# Sequence edits to a minibinder against a DUF2019 domain-containing protein

The target is a DUF2019 domain-containing protein from Aurantimonadaceae.

Target sequence: MSSLSLKHLDSATVEELLEDYIRVSLRQHDFSLDGDFHAFNATVPRQIALEAELKRRDGDQRRALLRLFDHPKMQVQLNAARATRSAAPEASRRKLQEIAESRYYPMAADAGMSLHAWDQGIWKPD

Starting binder sequence: MSIAEKIVELLKQLQQNKESMKELRKELRNSGNSPLVFIFFSFFGFSAYEAYAGKISTEEIMKLFAEFMKKNFDDEELEPILEIIKKYV

Modelled complex:
């Protein structure tokens, strides 16, 4: 399966956007295992662009990321849970709590910090 | 400043020094599954996502991470990490 270019996200189906979101998240998982934070962070712009395109779609298609909450890789779950904080706040919070409680680091730490930022009003809905 | 806050300040300084970061990364790999590994990747990964999204300022991220460390690690776990990071700053 080929990656989408940033210039062509607006022509992709929701399913193609989800497939690319999974690919980005799986690369992040591998970079985390390798300790390669530069490569991990280089993937973030594409992750954000995919989330923005889903948001732009009718009905806010970030909700489609809820389908990723039971993906076997926790980095995919974490990414989807953070991306759905505005579009599906109850499901997002419940999933972030589950990841934080798993003690599977570093994803559990990211989930915990996300919940704390949310509870303190530091992160604001969009 | 607490130990957690000192760690965060030093990690902020390290962001801009590729050679020091490369050497610290080697030490992280040798430390196994220690709190240093969690602190390192959580700080940089969380910061990149939330700062790039434009939702949380760098100052707020630093406070959140310090609060996370205070909650999840005691000073006996953090002090050796602080000493390791100091070698690279």
């Amino acid at each position: 399966m080929s990656s989408l270019s940033l210039k062509h996200l607006d022509s992709a189906t929701v399913e193609e956007l989800l497939e690319d979101y999974i690919r980005v998240s799986l690369r992040q998982h591998d970079f985390s295992l390798d300790g390669d934070f530069h490569a991990f962070n280089a993937t973030v712009p594409r992750q954000i662009a995919l989330e923005a395109e889903l948001k732009r779609r009718d009905g806010d298609q970030r909700r489609a990321l809820l389908r990723l909450f039971d993906h076997p890789k926790m980095q995919v779950q974490l990414n989807a849970a953070r991306a759905t904080r505005s579009a599906a706040p109850e499901a997002s919070r419940r999933k972030l709590q589950e990841i934080a409680e798993s003690r599977y680091y570093p994803m559990a730490a990211d989930a915990g910090m996300s919940l704390h930022a949310w509870d303190q009003g530091i992160w604001k809905p969009d | 400043m607490s130990i957690a806050e000192k760690i965060v300040e030093l990690l902020k300084q390290l962001q801009q020094n590729k050679e020091s970061m490369k050497e610290l990364r080697k030490e992280l790999r040798n430390s196994g599954n220690s709190p240093l590994v969690f602190i390192f990747f959580s700080f940089f990964g969380f910061s990149a996502y939330e700062a790039y999204a434009g939702k949380i300022s760098t100052e707020e991220i630093m406070k959140l991470f310090a609060e996370f460390m205070k909650k999840n690690f005691d000073d006996e776990e953090l002090e050796p990490i602080l000493e390791i990071i100091k070698k690279y700053v």

All structures are predicted, and each outcome is judged from a computed interface score, with nothing measured in the laboratory.

## 1. Y49→W and F65→Y

With Y49→W in helix 3 and F65→Y in helix 4, the binder is predicted to bind more weakly than the starting design, which remains the baseline. Binder Y49 lies against target Q47, I48, E51 and R82 and hydrogen-bonds to E51, whereas W49 finds no stable partner. Binder Y65 meets target M113 as F65 does. The lost tyrosine contacts are the likelier cause, although the edits are not separated.

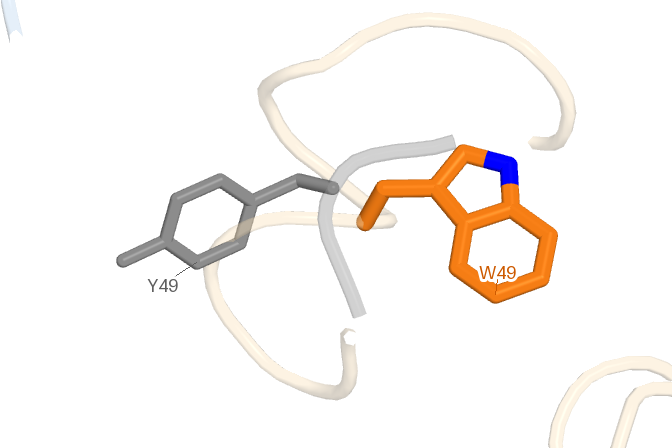
Y49→W with the old binder overlaid on the new pose, the old side chain gray and the new one orange; target residues, blue in close-ups, are too distant to be drawn here. Here and below, any dashes link polar atoms that lie close in one sampled model; the text follows the consensus of the predictions, so the two can differ.

## 2. R25→Q and F46→A

The calculation disfavors R25→Q in helix 2 combined with F46→A in helix 3. Binder Q25 preserves the hydrogen bond to the backbone of target G35 but no longer touches D36. Binder F46 covers target D110, M113 and S114, while A46 only grazes R82 and D110. Removing the ring probably leaves this patch underfilled, despite a new hydrogen bond from binder E50 to target S114.

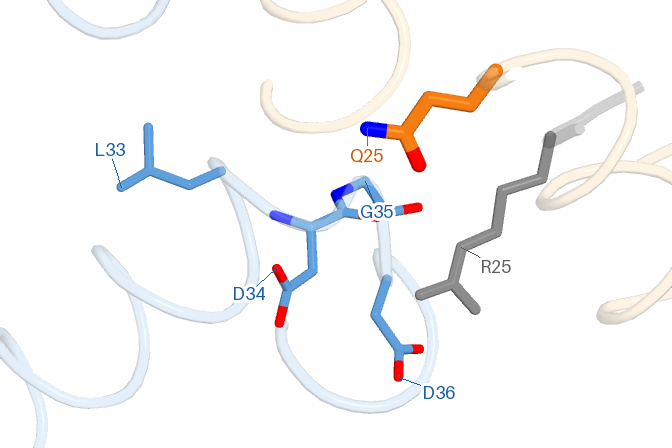
R25→Q beside target L33, D34, G35 and D36.

## 3. E50→Y

E50→Y in helix 3 leaves predicted binding about the same, and the baseline is unchanged. The glutamate's salt bridge with target R85 gives way to tyrosine packing against target R82 and W123 and a hydrogen bond to S114. Binder K55 also loses its contact with target W123. The gains and losses appear to cancel.

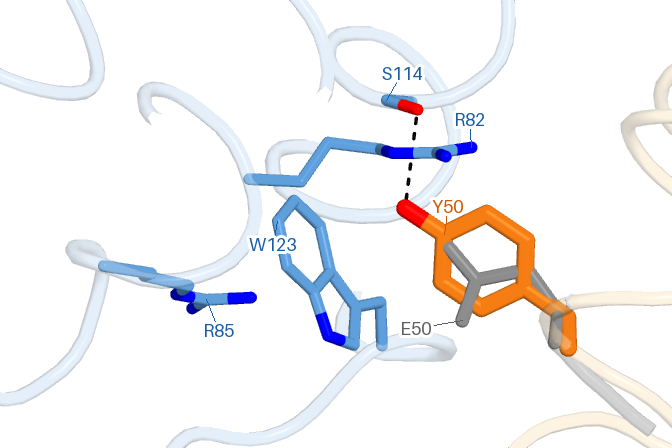
E50→Y with target R82, R85, S114 and W123.

## 4. E50→Y, K55→E, F68→Y and E79→Q

A variant joining E50→Y to K55→E in the following loop, F68→Y in helix 4 and E79→Q in helix 5 is predicted to bind more tightly and becomes the baseline. In place of the glutamate's salt bridge, binder Y50 rests on target R82, R85 and W123 and hydrogen-bonds to R85 and S114. Binder E55 keeps the lysine's packing against target W123, adds a hydrogen bond to it and leaves D126. Binder Y68 adds target G112 to the existing contacts with A109 and M113, while binder position 79 has no lasting target contact in either form.

Because E50→Y alone is neutral, the gain seems to need at least one other edit. Cooperation between binder Y50 and E55 around target W123 is plausible but unproven.

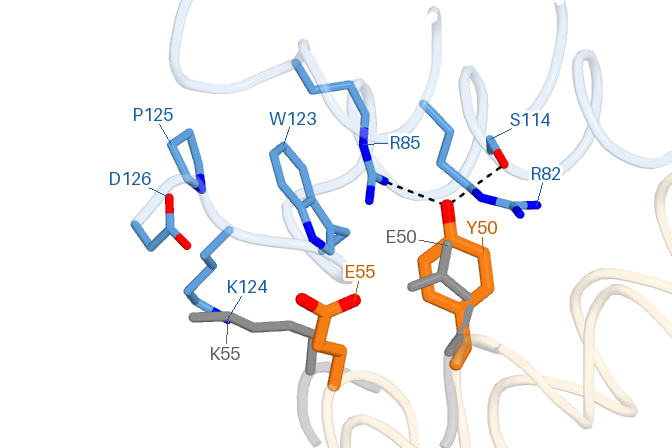
E50→Y and K55→E among target R82, R85, S114, W123 and D126.

## 5. F41→Y, S42→I, I56→V and F73→E

Combining F41→Y and S42→I in helix 3 with the loop edits I56→V and F73→E gives a variant that is far inferior by the score. Binder Y41 keeps target G35 but exchanges P106 for F37. Binder I42 extends beyond target P106 to A109, D110 and M113, and V56 still meets target I122. Binder E73 gives up the phenylalanine's contact with target Y105.

Binder F46 also loses target D110, and Y50 loses target R82 and its hydrogen bond to S114. The branched I42 may crowd the interface, but no edit can be singled out.

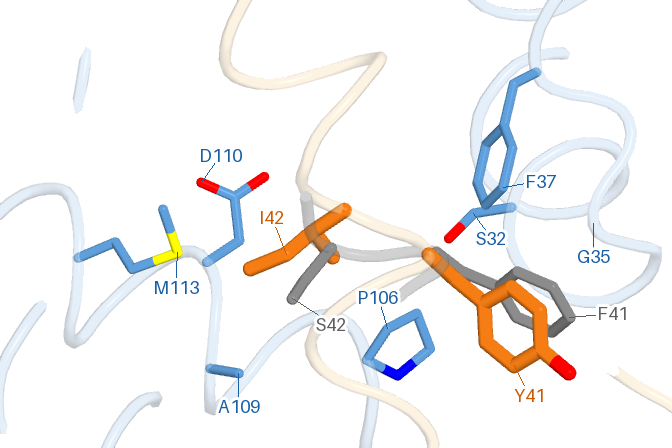
F41→Y and S42→I near target G35, F37, P106, A109, D110 and M113.

## 6. I39→Y, F46→I, E55→Y and F65→V

Together, I39→Y and F46→I in helix 3, E55→Y in the loop and F65→V in helix 4 are strongly disfavored by the calculation. Binder Y39 loses the isoleucine's contact with target Y105, and I46 retains target D110 and M113 but not S114. Binder Y55 touches target W123 without the former hydrogen bond, while V65 stays on target M113. Binder Y50 also loses target R82 and its hydrogen bond to R85. The large drop may reflect these losses accumulating.

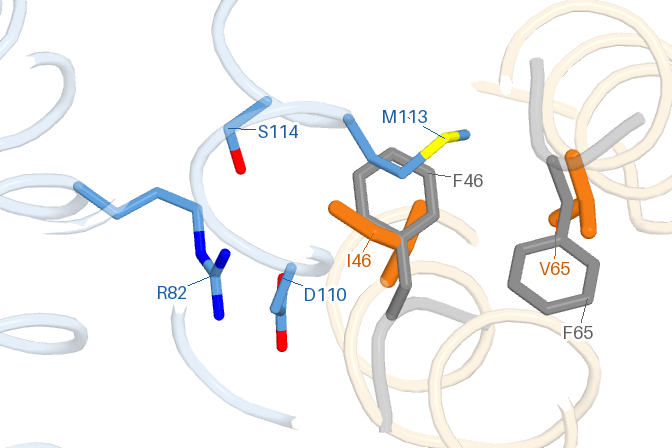
F46→I and F65→V with target R82, D110, M113 and S114.

## 7. Y50→W

The Y50→W variant is predicted to bind more weakly. Tryptophan sits against target A117 and W123, abandoning the tyrosine's packing with R82 and R85 and its hydrogen bonds to R85 and S114. The hydrogen bond from binder E55 to target W123 disappears too. This partly polar site seems to suit a hydroxyl, which can both donate and accept hydrogen bonds, better than a larger ring.

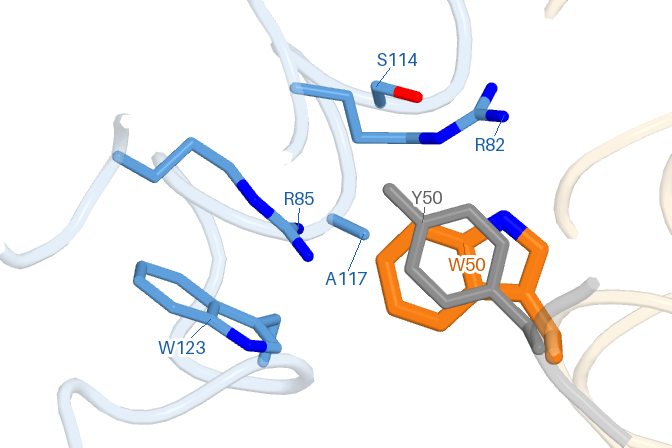
Y50→W beside target R82, R85, S114, A117 and W123.

## 8. F46→Y

F46→Y on its own is inferior by the score. The ring still meets target D110 and M113 but loses S114. Binder Y50 separates from target W123, and binder E55 comes near the like-charged target D126. The added hydroxyl probably fits poorly here and unsettles neighboring contacts.

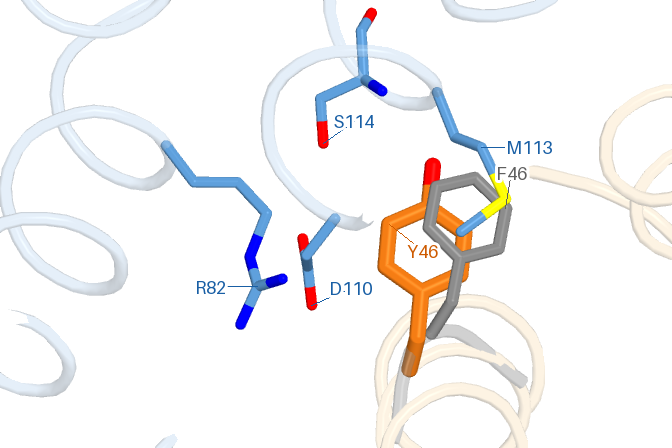
F46→Y against target R82, D110, M113 and S114.

## 9. I61→A and L64→V

The calculation favors I61→A with L64→V, both in helix 4, and the pair enters the baseline. Binder V64 keeps the leucine's contacts with target H116, A117 and I122 and adds M113. Neither residue at binder position 61 engages the target consistently.

Elsewhere, binder I39 gains target A109, binder E67 packs against target H116, and binder R29 hydrogen-bonds to the backbone of target D34, although binder F41 loses target P106. Smaller side chains may let helix 4 settle more closely, but the contribution of each edit is unresolved.

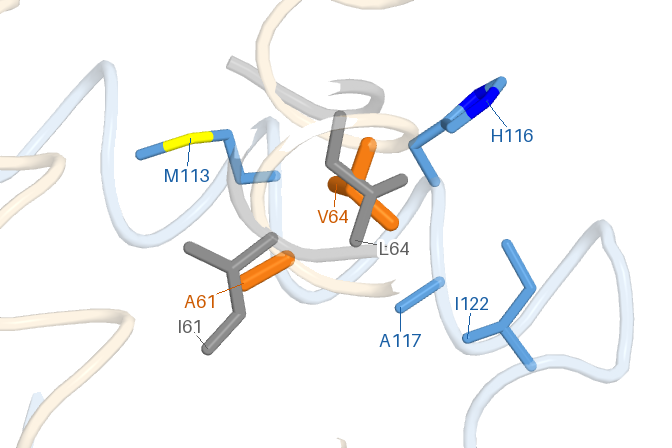
L64→V and I61→A with target M113, H116, A117 and I122.

## 10. F46→L and A53→R

With F46→L and A53→R in helix 3, the binder is predicted to bind much more weakly. Binder L46 holds only target M113, losing D110 and S114. Binder R53 packs against target I48, which alanine merely brushes, and forms a salt bridge with target E51. Binder I39, S42 and Y49 lose target A109, P106 and Q47, respectively. The missing ring, crowding of Y49 by arginine, or both may outweigh the new charge pair.

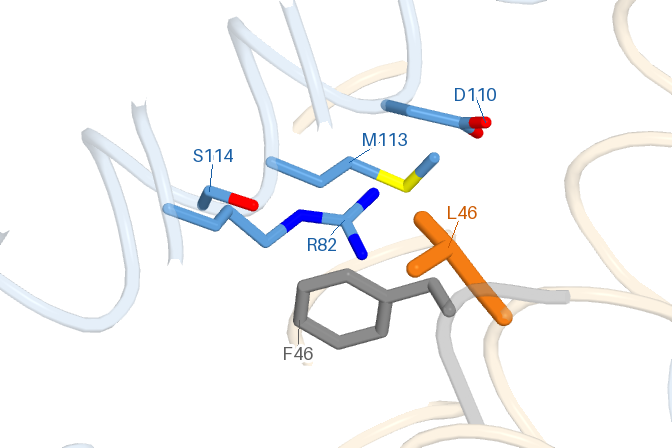
F46→L near target R82, D110, M113 and S114.

## 11. I56→W

The loop edit I56→W is far inferior by the score. Tryptophan keeps the contact with target I122 and adds A117, so local contacts do not explain the result. Farther away, binder P35 and I39 both lose target Y105, while binder M21 gains target F37. This redistribution suggests that the bulky ring shifts how the whole binder sits.

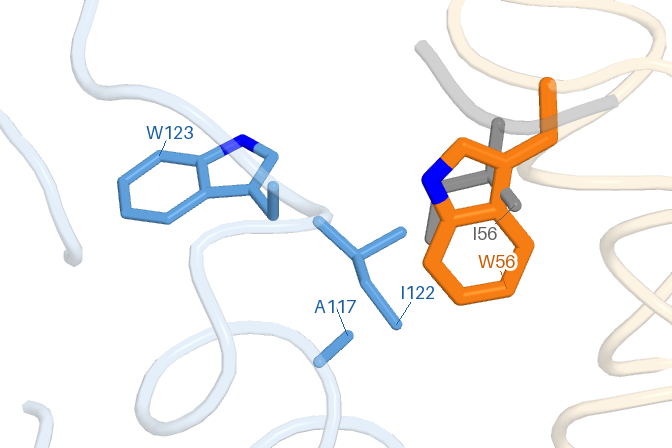
I56→W with target A117, I122 and W123.

## 12. I56→A

At the same position, I56→A is disfavored by the calculation. Alanine scarcely reaches target I122, binder V64 loses that residue as well, and binder Y50 no longer packs against target R85. Taken with the tryptophan variant, this points to a site suited to a medium-sized hydrophobic side chain.

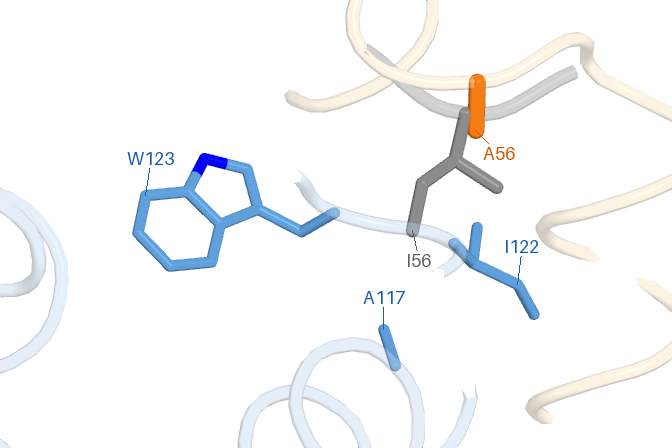
I56→A beside target A117, I122 and W123.

## 13. F65→L

Weaker binding is predicted for F65→L in helix 4. Both side chains touch target M113, and the only loss is the distant hydrogen bond from binder R29 to the backbone of target D34. The contacts offer little explanation, though the aromatic ring may help support the binder's own fold.

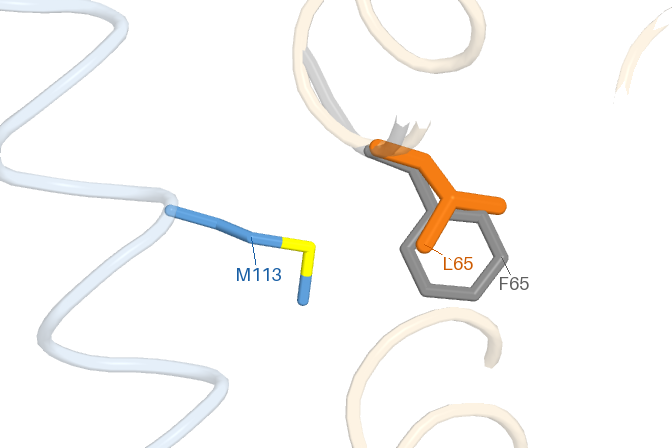
F65→L next to target M113.

## 14. G45→A

G45→A in helix 3 is superior by the score and is carried into the baseline. Glycine only skims target F40, N41 and D110, whereas alanine packs against F40. Binder F41 also gains target S32 and F40. Some contacts lapse, including binder A48 with target N41 and the hydrogen bonds from binder R29 and E67 to target D34 and H116. The methyl group probably fills a small gap, and alanine's greater helix propensity may steady this segment.

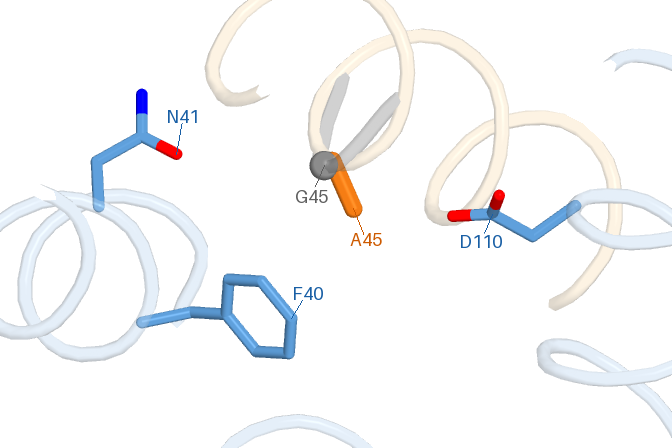
G45→A with target F40, N41 and D110.

## 15. L11→A and S42→A

The variant carrying L11→A in helix 1 and S42→A in helix 3 is predicted to bind more weakly. Binder A42 meets target P106 and A109 just as serine does, and position 11 has no persistent target contact before or after. Binder F46 loses target D110, although binder M21, R25 and A48 gain contacts. A disturbance near F46 or poorer internal packing without L11 could be responsible.

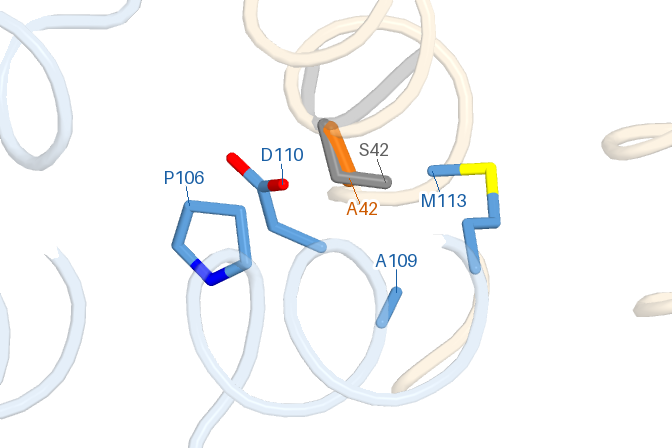
S42→A near target P106, A109, D110 and M113.

## 16. F38→W and S47→A

The calculation strongly disfavors F38→W paired with S47→A, both in helix 3. Binder W38 retains target Y105 and P106 and adds S32, while neither residue at binder position 47 holds a target contact. No contact is lost, so the interface contacts leave this large drop unexplained, and either edit could be its source.

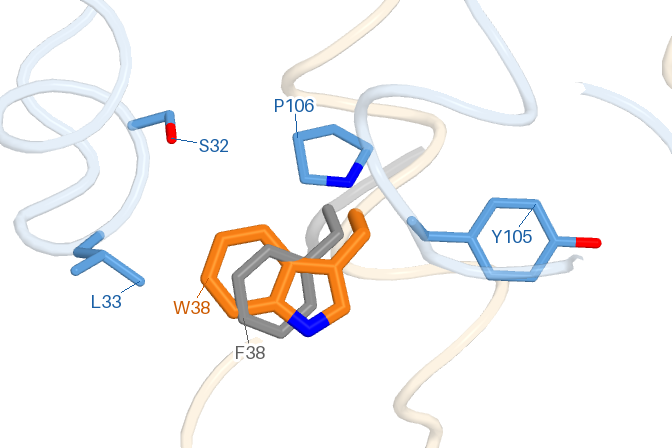
F38→W with target S32, L33, Y105 and P106.

## 17. F38→W, I39→V, F41→P and A45→Q

The helix 3 edits F38→W, I39→V, F41→P and A45→Q are jointly inferior by the score. Binder F41 spans target S32, G35, F37, F40 and P106, of which proline retains only F37. Binder W38 keeps target Y105 but loses P106, and V39 preserves the isoleucine's contacts. Binder Q45 stays on target F40 and adds a hydrogen bond to S32, while binder F46 loses target D110. Reduced packing and proline's tendency to distort helices are plausible causes.

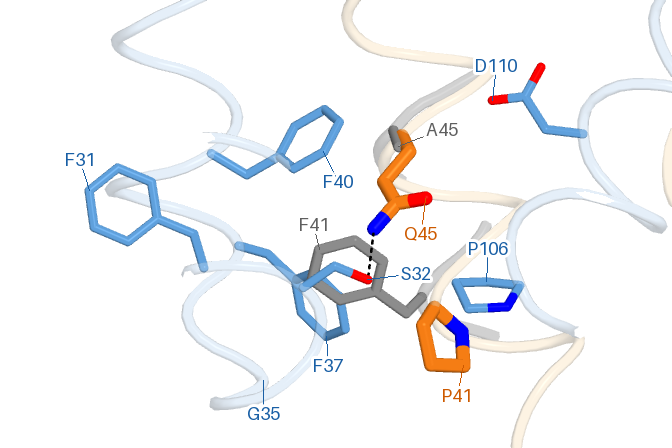
F41→P and A45→Q among target S32, G35, F37, F40, P106 and D110.

## 18. N33→S, F38→W, F41→I and S42→A

With N33→S, F38→W, F41→I and S42→A in helix 3, predicted binding is weaker. Binder I41 loses target F40, W38 adds target L33, and A42 keeps target P106 and A109. Binder position 33 has no regular partner on the target either way. Binder F46 again loses target D110, which may matter alongside the lost F40 contact, but the edits cannot be disentangled.

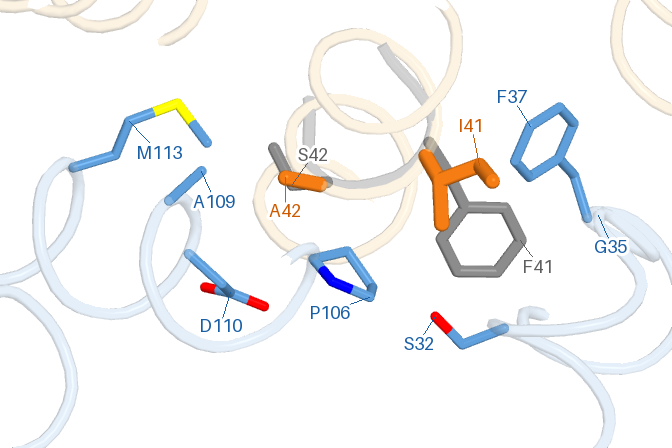
F41→I and S42→A beside target S32, G35, F37, P106, A109 and D110.

## 19. F41→I and I56→L

F41→I together with I56→L is disfavored by the calculation. Binder I41 keeps target S32 and G35 but loses F37, F40 and P106. Binder L56 retains target I122 and adds W123. The smaller footprint at binder position 41 is the more evident explanation, though a cost from reshaping position 56 is not excluded.

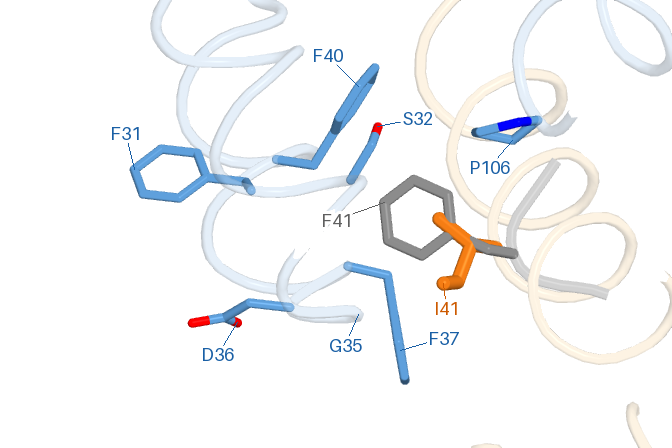
F41→I with target S32, G35, F37, F40 and P106.

## Final design and target preferences

The best design is variant 14, which carries G45→A, E50→Y, K55→E, I61→A, L64→V, F68→Y and E79→Q. It is predicted to bind far more tightly than the starting design, and its interface is modelled with confidence.

Final binder sequence: MSIAEKIVELLKQLQQNKESMKELRKELRNSGNSPLVFIFFSFFAFSAYYAYAGEISTEEAMKVFAEYMKKNFDDEELQPILEIIKKYV

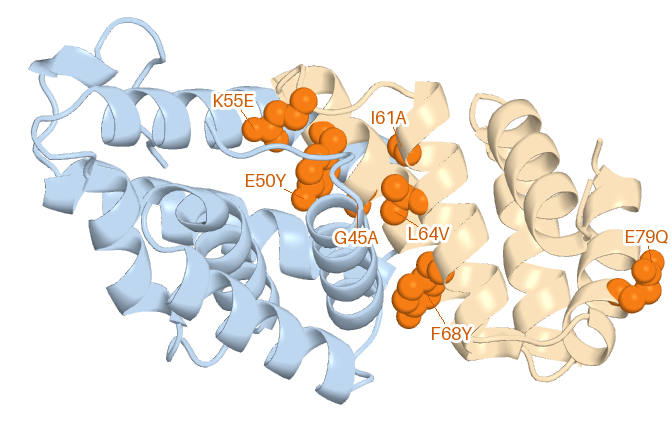
The final complex, with the target pale blue, the binder pale orange and side chains that differ from the start as orange spheres.

The predictions favor an aromatic face on binder helix 3. Phenylalanine at position 41 covers the region around target F37 and F40, and phenylalanine at 46 covers target D110, M113 and S114. Tyrosine suits sites with polar partners: binder Y49 hydrogen-bonds to target E51, and binder Y50 to target R85 and S114. Between these rings, alanine at 45 is preferred to glycine against target F40.

In the binder loop, the favored design places glutamate at 55 beside target R85 and W123, and isoleucine at 56 against target I122. On binder helix 4, V64, F65 and Y68 gather around target M113. Single edits support the choices at binder positions 45, 46, 56 and 65, and tyrosine over tryptophan at 50. The other preferences rest on combined edits.

The predictions argue against adding a hydroxyl to binder F46, placing tryptophan at 50 or 56, shrinking I56 to alanine, or replacing F65 with leucine. Every combination that replaces binder F38, F41, S42, F46 or Y49 is also disfavored, although individual blame is uncertain. An extra contact or salt bridge does not ensure tighter predicted binding, and the calculation generally favors close fit with the aromatic contacts intact over added bulk.